Antibody Fv variants against a Chlamydiota rubrerythrin diiron-binding domain

The target is a rubrerythrin diiron-binding domain-containing protein from Chlamydiota.

Target sequence: MITKKDALDYFNQILKLEEKMALIYHQTIKKISDSSIINKFKRMEQEEHEHADAVQNLKDLLEQYWKD

Starting Fv, numbered sequentially along each chain: VH: QVQLKQSGPGLVAPSQSLSITCTVSGFALIMADSSWVRQPPGKGLEWLGVINGNGQTNYNSALKSRLTISKDNSKSQVFLKMNSLQSEDTARYYCASKSKADNLVQYWGQGTSVTVSA VL: DVLMTQSPLSLPVSLGDQASISCRSSQSLRRLNGNIRLEWYLQKPGQSPKLLIYKVSFRLSGVPNRFSGSGSGTDFTLKISRVEAEDLGVYYCFQSTQKLFTFGGGTKLEIK

Folding the sequences together gives this model.
Amino acid sequence: MITKKDALDYFNQILKLEEKMALIYHQTIKKISDSSIINKFKRMEQEEHEHADAVQNLKDLLEQYWKD
Amino acid sequence: QVQLKQSGPGLVAPSQSLSITCTVSGFALIMADSSWVRQPPGKGLEWLGVINGNGQTNYNSALKSRLTISKDNSKSQVFLKMNSLQSEDTARYYCASKSKADNLVQYWGQGTSVTVSA
Amino acid sequence: DVLMTQSPLSLPVSLGDQASISCRSSQSLRRLNGNIRLEWYLQKPGQSPKLLIYKVSFRLSGVPNRFSGSGSGTDFTLKISRVEAEDLGVYYCFQSTQKLFTFGGGTKLEIK
């Protein structure tokens, strides 16, 4: 059975992964000279940020509405 | 490893502008909220402002007319500009960044000592 | 603007004593989602501030359990159950619940 702590810890792990992925995209852009490919990685970096915001909002909702 | 390295001017003449750069390594700046904080000698901490991942800013209301915070996500740099400095602006200026992951590990720069002297 | 008032300004203690530091806000810090972004920082001499407690009562990883935070609405307290030498320094409360963030004035924890 999943507890409130387990669920929040799981979402924290997801946020850690998203930060690492955003960092990888950020660093990879510096190694690329083609502007079309750079734009694709910039889009991917932005998508990680948007997803992290959504996960943080879900964490806030879980903290408020979790029923034991 | 996350590091925030500050560059700074040290000594500023009255009525001049202050510019400080905070360079972030170890995470993507778009993923962080970044703040500027100052501390006059022997006094407490004063929050100056924040810039979020999307580039939205909020400033200390008493200083708002003199402050600009900006960033360049691709260069991993956060900027503080403060105009019309006076002697009471003498302080140590810190940048600090907080990521969403692991909730609240907050990373601080080493601080930049700024002296405003006539 | 939200004013954050700390008391006492100076708190002399003997090692092993319990310490209690108060922080009061001029407005409720309760957000619509019920969360309160009230934090406690410790600044040791010559160092940058370090976060200890977030969301009123949650200890940051690595912070000893002798630190506890409590409170609601406008009244918040940091307690240290048994003060150790490494706990000495200036404690700040900080609110980030609204768009304008504010530090308290600080409480210096020092040896009698």

All structures and substitution effects described here come from computational predictions, not from measurements.

1. Heavy-chain A101T is predicted to be damaging relative to the starting design, which remains the reference. Ala101, in CDR-H3, rests against target Leu15 and Lys16. Threonine adds a branch and a hydroxyl, which may be hard to accommodate in this particular binding arrangement. The variant has no reliable placement on the target, so its contacts cannot confirm this.

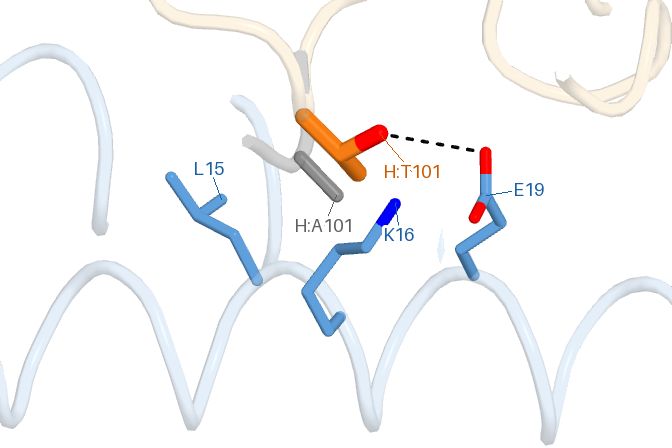
Heavy-chain A101T beside target Leu15, Lys16 and Glu19, with the old side chain in gray, the new one in orange and target residues in blue. In every panel, a dashed line is a polar contact in that particular model; the description keeps to bonds found in a majority of the models.

2. With heavy-chain I30N and light-chain N33R, predicted affinity decreases, and the pair is dropped. In the reference, heavy-chain Ile30 of CDR-H1 lies against target Glu45, Gln46 and His49, and its backbone hydrogen-bonds to His49. Light-chain Asn33 of CDR-L1 only grazes target Asp60 and Gln64. Losing the hydrophobic isoleucine is a plausible cost, but the variant's position is uncertain and the two effects cannot be separated.

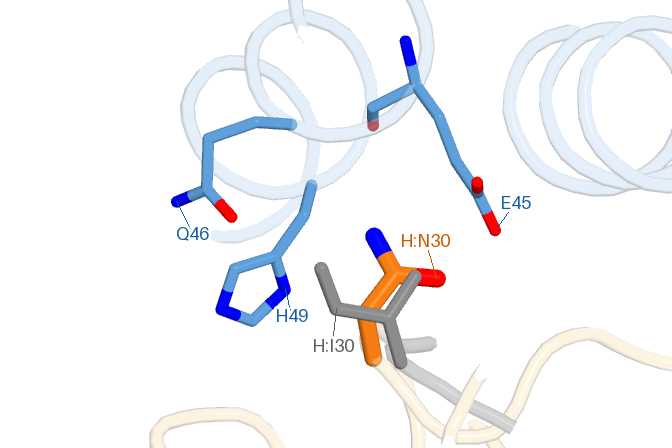
Heavy-chain I30N, overlaid on the earlier design's pose, with target Glu45, Gln46 and His49.

3. Heavy-chain A28G is predicted to be advantageous and becomes the reference. Ala28 in CDR-H1 touches target Ala22, whereas glycine makes a backbone hydrogen bond to target Glu19. The Fv also shifts: heavy-chain Ile30 gives up target Glu45, Gln46 and its hydrogen bond to His49, and settles against Glu19, Ala22 and His26. Removing the methyl group probably lets the loop sit differently on the helix.

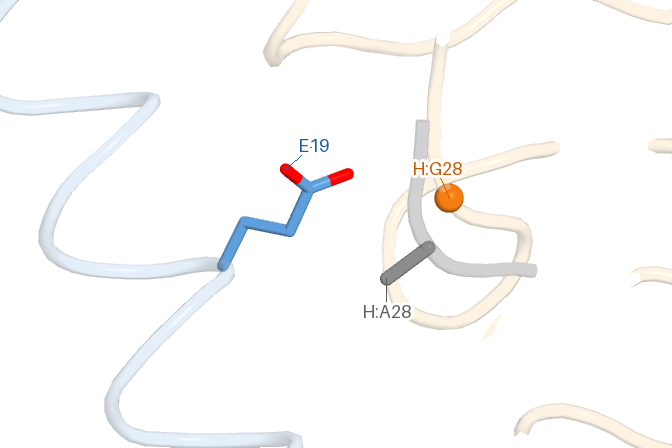
Heavy-chain A28G near target Glu19, with the old binder overlaid on the new pose.

4. The heavy-chain N103Y variant is predicted to bind much more weakly and is set aside. Asn103 in CDR-H3 hydrogen-bonds to target Lys59, while the tyrosine variant finds no dependable binding position. With the rest of the Fv unchanged, the large ring may have no good replacement for that bond.

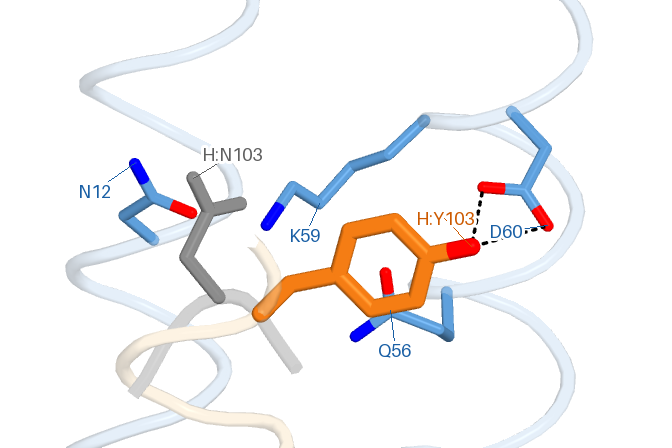
Heavy-chain N103Y with target Asn12, Gln56, Lys59 and Asp60.

5. Heavy-chain M31F, A101T and N103Y together are superior by the score, and all three enter the reference. Phe31 in CDR-H1 keeps methionine's contacts with target Glu18, Glu19, Glu48, His49 and Ala52 and adds Ala22, as suits a broad ring lying across two helices. Thr101 loses alanine's backbone hydrogen bond to target Lys16 but covers Leu15 as well as Lys16 and Glu19. Tyr103 leaves target Lys59 to lean on Leu8 and hydrogen-bond to Asp9. The backbones of heavy-chain Lys100 and Asp102 now bond to that lysine instead, and Lys100 also meets target Gln56. A101T and N103Y are each unfavorable alone, so their effects appear to depend on context. Phe31 may help seat the loop, but it is not tested alone.

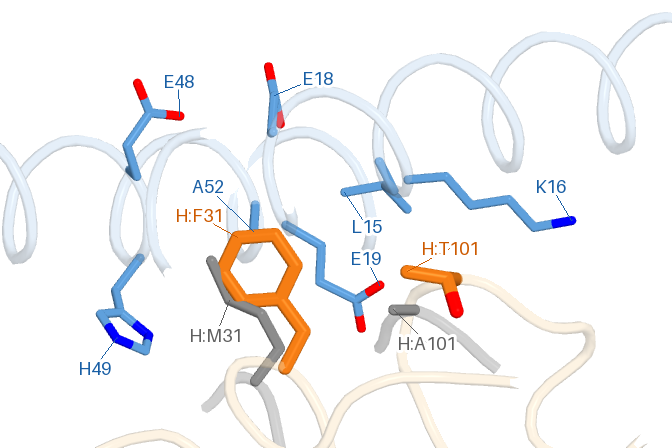
Heavy-chain M31F and A101T among target Leu15, Lys16, Glu18, Glu19, Glu48, His49 and Ala52.

6. Predicted affinity decreases sharply with heavy-chain L104R, which is not kept. Leu104 in CDR-H3 contacts target Gln56, while arginine reaches to Glu63 and forms a salt bridge. Meanwhile, heavy-chain Lys100 loses target Gln56, Asp102 loses its backbone bond to Lys59, and Tyr103 loses Leu8. The long side chain seems to gain its charge pair by disturbing the rest of the loop.

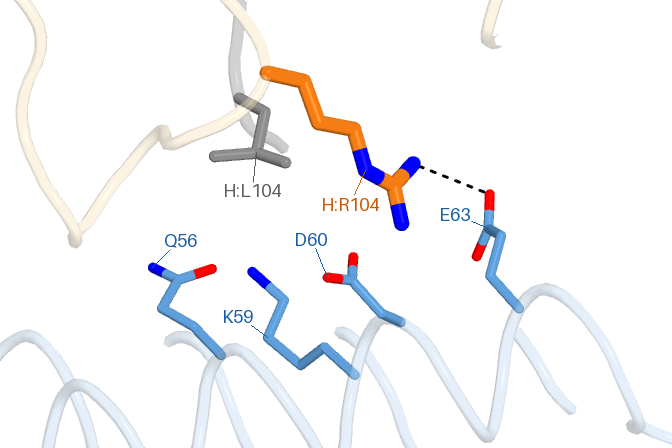
Heavy-chain L104R with target Gln56, Lys59, Asp60 and Glu63.

7. Combining heavy-chain G28T, N54D and T101R is predicted to be highly damaging, so the reference stands. Thr28 retains the backbone bond to target Glu19, and Arg101 keeps threonine's contacts while adding a salt bridge to the same glutamate. In CDR-H2, however, Asp54 loses the hydrogen bond and packing that asparagine has with target His49. The Fv moves, and although heavy-chain Lys100 and Tyr103 gain contacts, Ile30 loses target Glu19, Phe31 loses Glu48, and framework Ser74 loses its bond to Gln27. The displacement may outweigh the salt bridge, but no single substitution can be blamed.

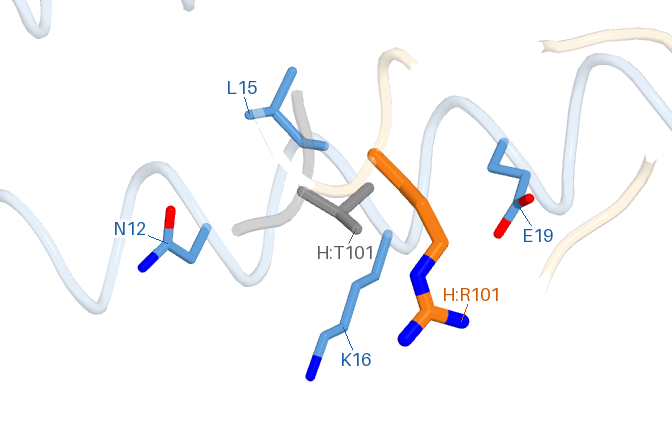
Heavy-chain T101R with target Asn12, Leu15, Lys16 and Glu19.

8. The variant with heavy-chain G28K, I30L and D102Y is far inferior by the score and is discarded. In the reference, Gly28 and Asp102 bond through their backbones to target Glu19 and Lys59, respectively, and Ile30 fits against Glu19, Ala22 and His26. Added bulk at the two backbone contacts, or leucine's different branching, could upset this fit. The variant cannot be placed with confidence, which leaves the cause open.

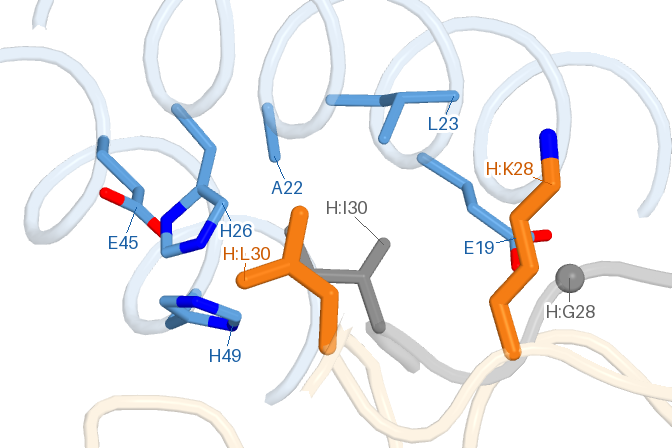
Heavy-chain I30L and G28K near target Glu19, Ala22, Leu23, His26, Glu45 and His49.

9. Heavy-chain T101I is predicted to bind far more weakly, and threonine stays. Isoleucine touches the same target residues, Leu15, Lys16 and Glu19, and gains a backbone bond to Lys59. Heavy-chain Asp102 loses its own bond to that lysine, Tyr103 moves from target Leu8 to Lys59, and Ile30 loses Glu19. A larger, wholly nonpolar side chain at this partly charged patch appears to rearrange CDR-H3.

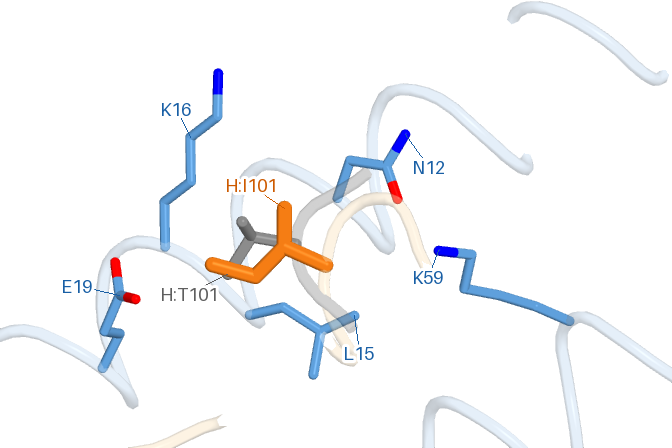
Heavy-chain T101I with target Asn12, Leu15, Lys16, Glu19 and Lys59.

10. Light-chain F58Y is predicted to be tolerated, with essentially no change, and the reference keeps phenylalanine. Either ring at this CDR-L2 position lies against target Glu63. The added hydroxyl makes no evident new interaction, consistent with the ring providing the contact.

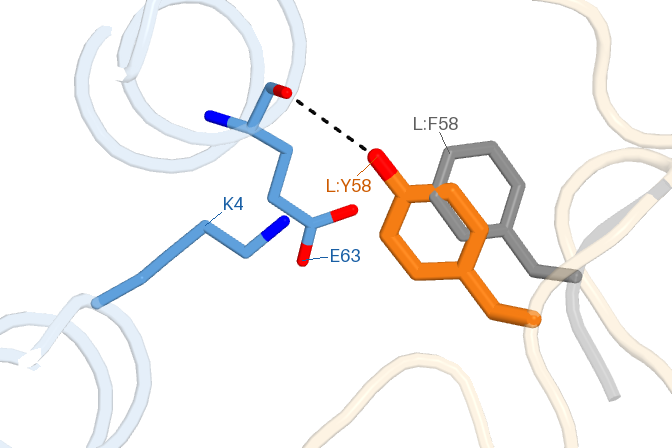
Light-chain F58Y with target Lys4 and Glu63.

11. For heavy-chain F27W, predicted affinity decreases greatly, and the substitution is rejected. Phe27 in CDR-H1 only brushes target Glu19, and tryptophan has no consistent target contact. The contacts do not explain so large a loss, though the bigger ring might alter the shape of the loop.

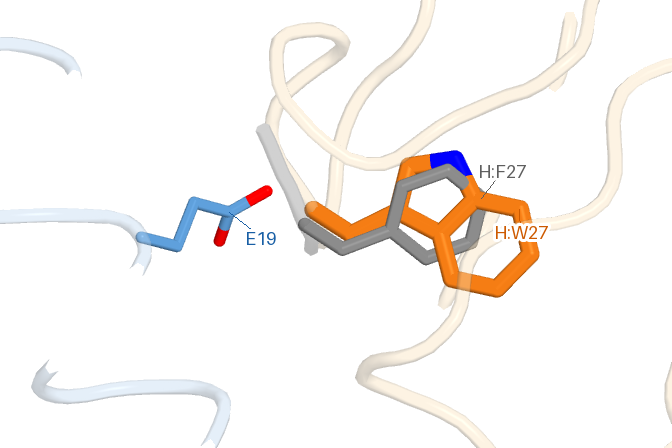
Heavy-chain F27W near target Glu19.

12. Heavy-chain Y103A with light-chain N33D is inferior by the score, leaving the reference unchanged. Alanine cannot reach target Leu8 or Asp9 as tyrosine does. Heavy-chain Asn54 also loses its bond to target His49, Lys100 loses Gln56, and Asp102 loses Lys59. Light-chain position 33 has no persistent target contact as either residue, which makes the missing tyrosine the likelier cause, although the variant does not isolate it.

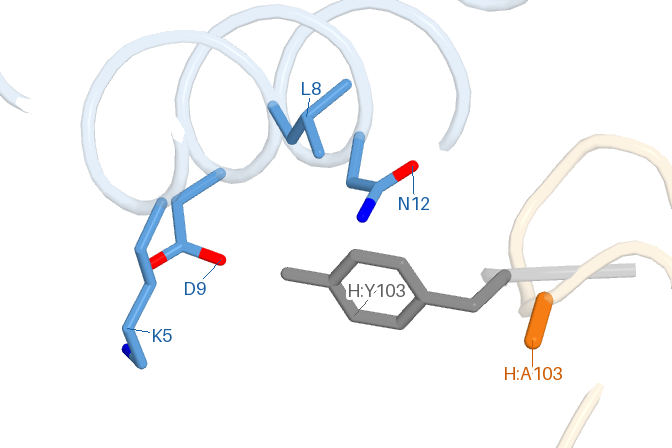
Heavy-chain Y103A with target Lys5, Leu8, Asp9 and Asn12.

13. Light-chain N35L is predicted to bind more tightly and is carried forward. Asn35 in CDR-L1 hydrogen-bonds to target Asp60, whereas leucine spreads over Asp60, Leu61 and Gln64. Light-chain Asn33 now reaches target Leu61, Arg37 forms a salt bridge with Asp60, and Lys55 bonds to the Asp60 backbone. Heavy-chain Asn54 loses its hydrogen bond to target His49. Leucine probably supplies a nonpolar partner for Leu61 while leaving the aspartate to the basic side chains.

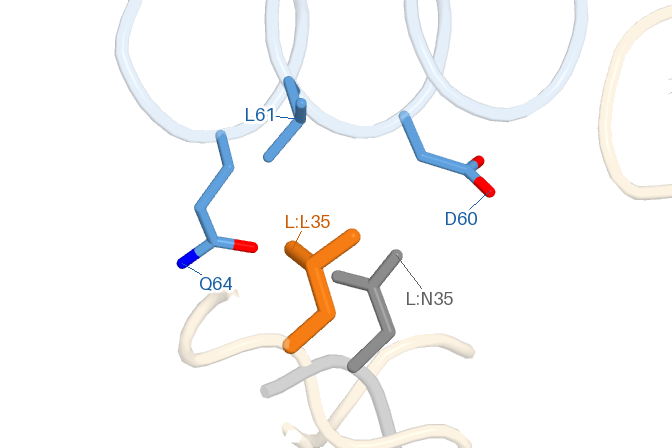
Light-chain N35L with target Asp60, Leu61 and Gln64.

14. Heavy-chain F31S and G53Y, together with light-chain K55L, are predicted to be severely damaging, and none is kept. Serine removes the ring that spans target Glu18, Glu19, Ala22, Glu48, His49 and Ala52. Tyrosine adds bulk in CDR-H2 where glycine just skims target His49. Leucine removes the CDR-L2 charge that pairs with target Asp60 and Glu63. Any of these could contribute, and the variant yields no trustworthy complex.

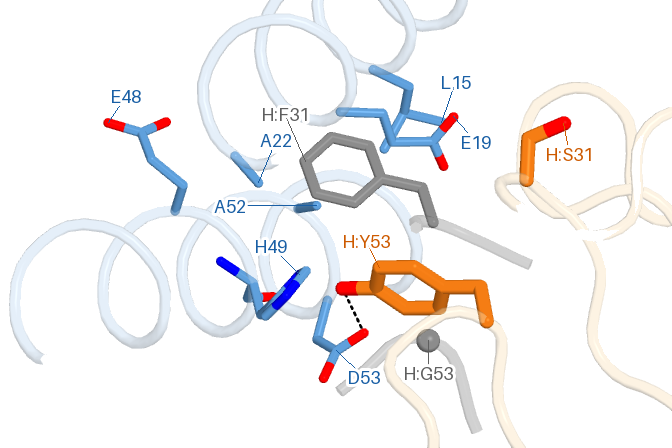
Heavy-chain F31S and G53Y with target Leu15, Glu19, Ala22, Glu48, His49, Ala52 and Asp53.

15. With heavy-chain K98R and L104N, predicted affinity increases, and both join the reference. Neither lysine nor arginine at CDR-H3 position 98 holds a target contact. Leu104 now only skirts target Gln56 and Asp60, and asparagine does much the same while also brushing Glu63. Heavy-chain Phe31 gains target Leu15 and light-chain Lys55 packs against Asp60, while heavy-chain Gly28 loses its bond to Glu19. A compact polar residue may suit this polar edge, but the direct contacts explain little and the credit cannot be divided.

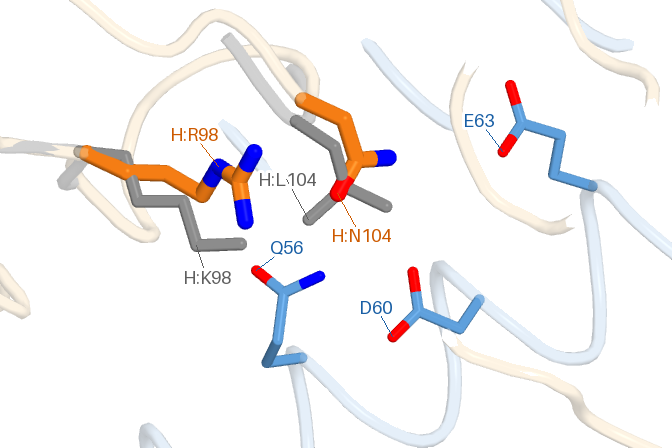
Heavy-chain L104N and K98R, shown with target Gln56, Asp60 and Glu63.

The best design overall is variant 15, carrying heavy-chain A28G, M31F, K98R, A101T, N103Y and L104N and light-chain N35L. It is predicted to bind much more tightly than the starting design, and its interface is modelled with confidence.

Final Fv: VH: QVQLKQSGPGLVAPSQSLSITCTVSGFGLIFADSSWVRQPPGKGLEWLGVINGNGQTNYNSALKSRLTISKDNSKSQVFLKMNSLQSEDTARYYCASRSKTDYNVQYWGQGTSVTVSA VL: DVLMTQSPLSLPVSLGDQASISCRSSQSLRRLNGLIRLEWYLQKPGQSPKLLIYKVSFRLSGVPNRFSGSGSGTDFTLKISRVEAEDLGVYYCFQSTQKLFTFGGGTKLEIK

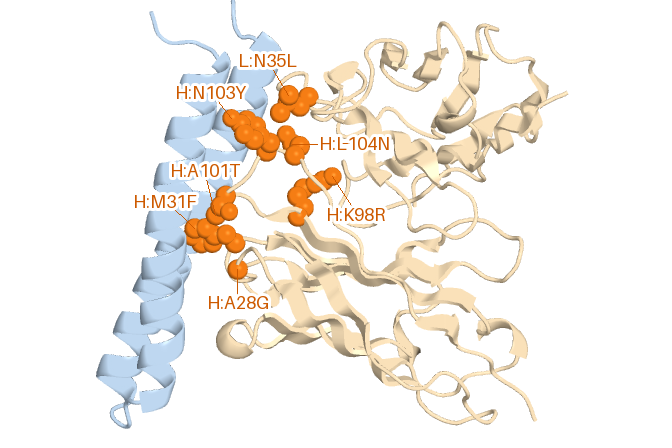
The whole final complex, with the target in pale blue, the binder in pale orange and side chains that differ from the start as orange spheres.

On this helical target, the predictions favor hydrophobic packing from CDR-H1: heavy-chain Ile30 against target Ala22, Leu23 and His26, and an aromatic ring at 31 between the Leu15–Ala22 and Glu48–Ala52 stretches. Nearby, they favor glycine at heavy-chain 28 and retaining Phe27. In CDR-H3, the preferred arrangement pairs Lys100 with target Asp53, offers backbone hydrogen bonds to target Lys59, sets a modest threonine at 101 against target Leu15, and extends Tyr103 to target Leu8 and Asp9. That threonine and tyrosine are favorable only as introduced together with Phe31.

On the light chain, the predictions favor a nonpolar residue at 35 against target Leu61, basic residues at 37 and 55 facing target Asp60 and Glu63, and either phenylalanine or tyrosine at 58. They disfavor tryptophan at heavy-chain 27, isoleucine at 101 and arginine at 104. Although the target surface is rich in acidic residues, a new salt bridge is not predicted to help when it comes at the expense of the surrounding loop contacts.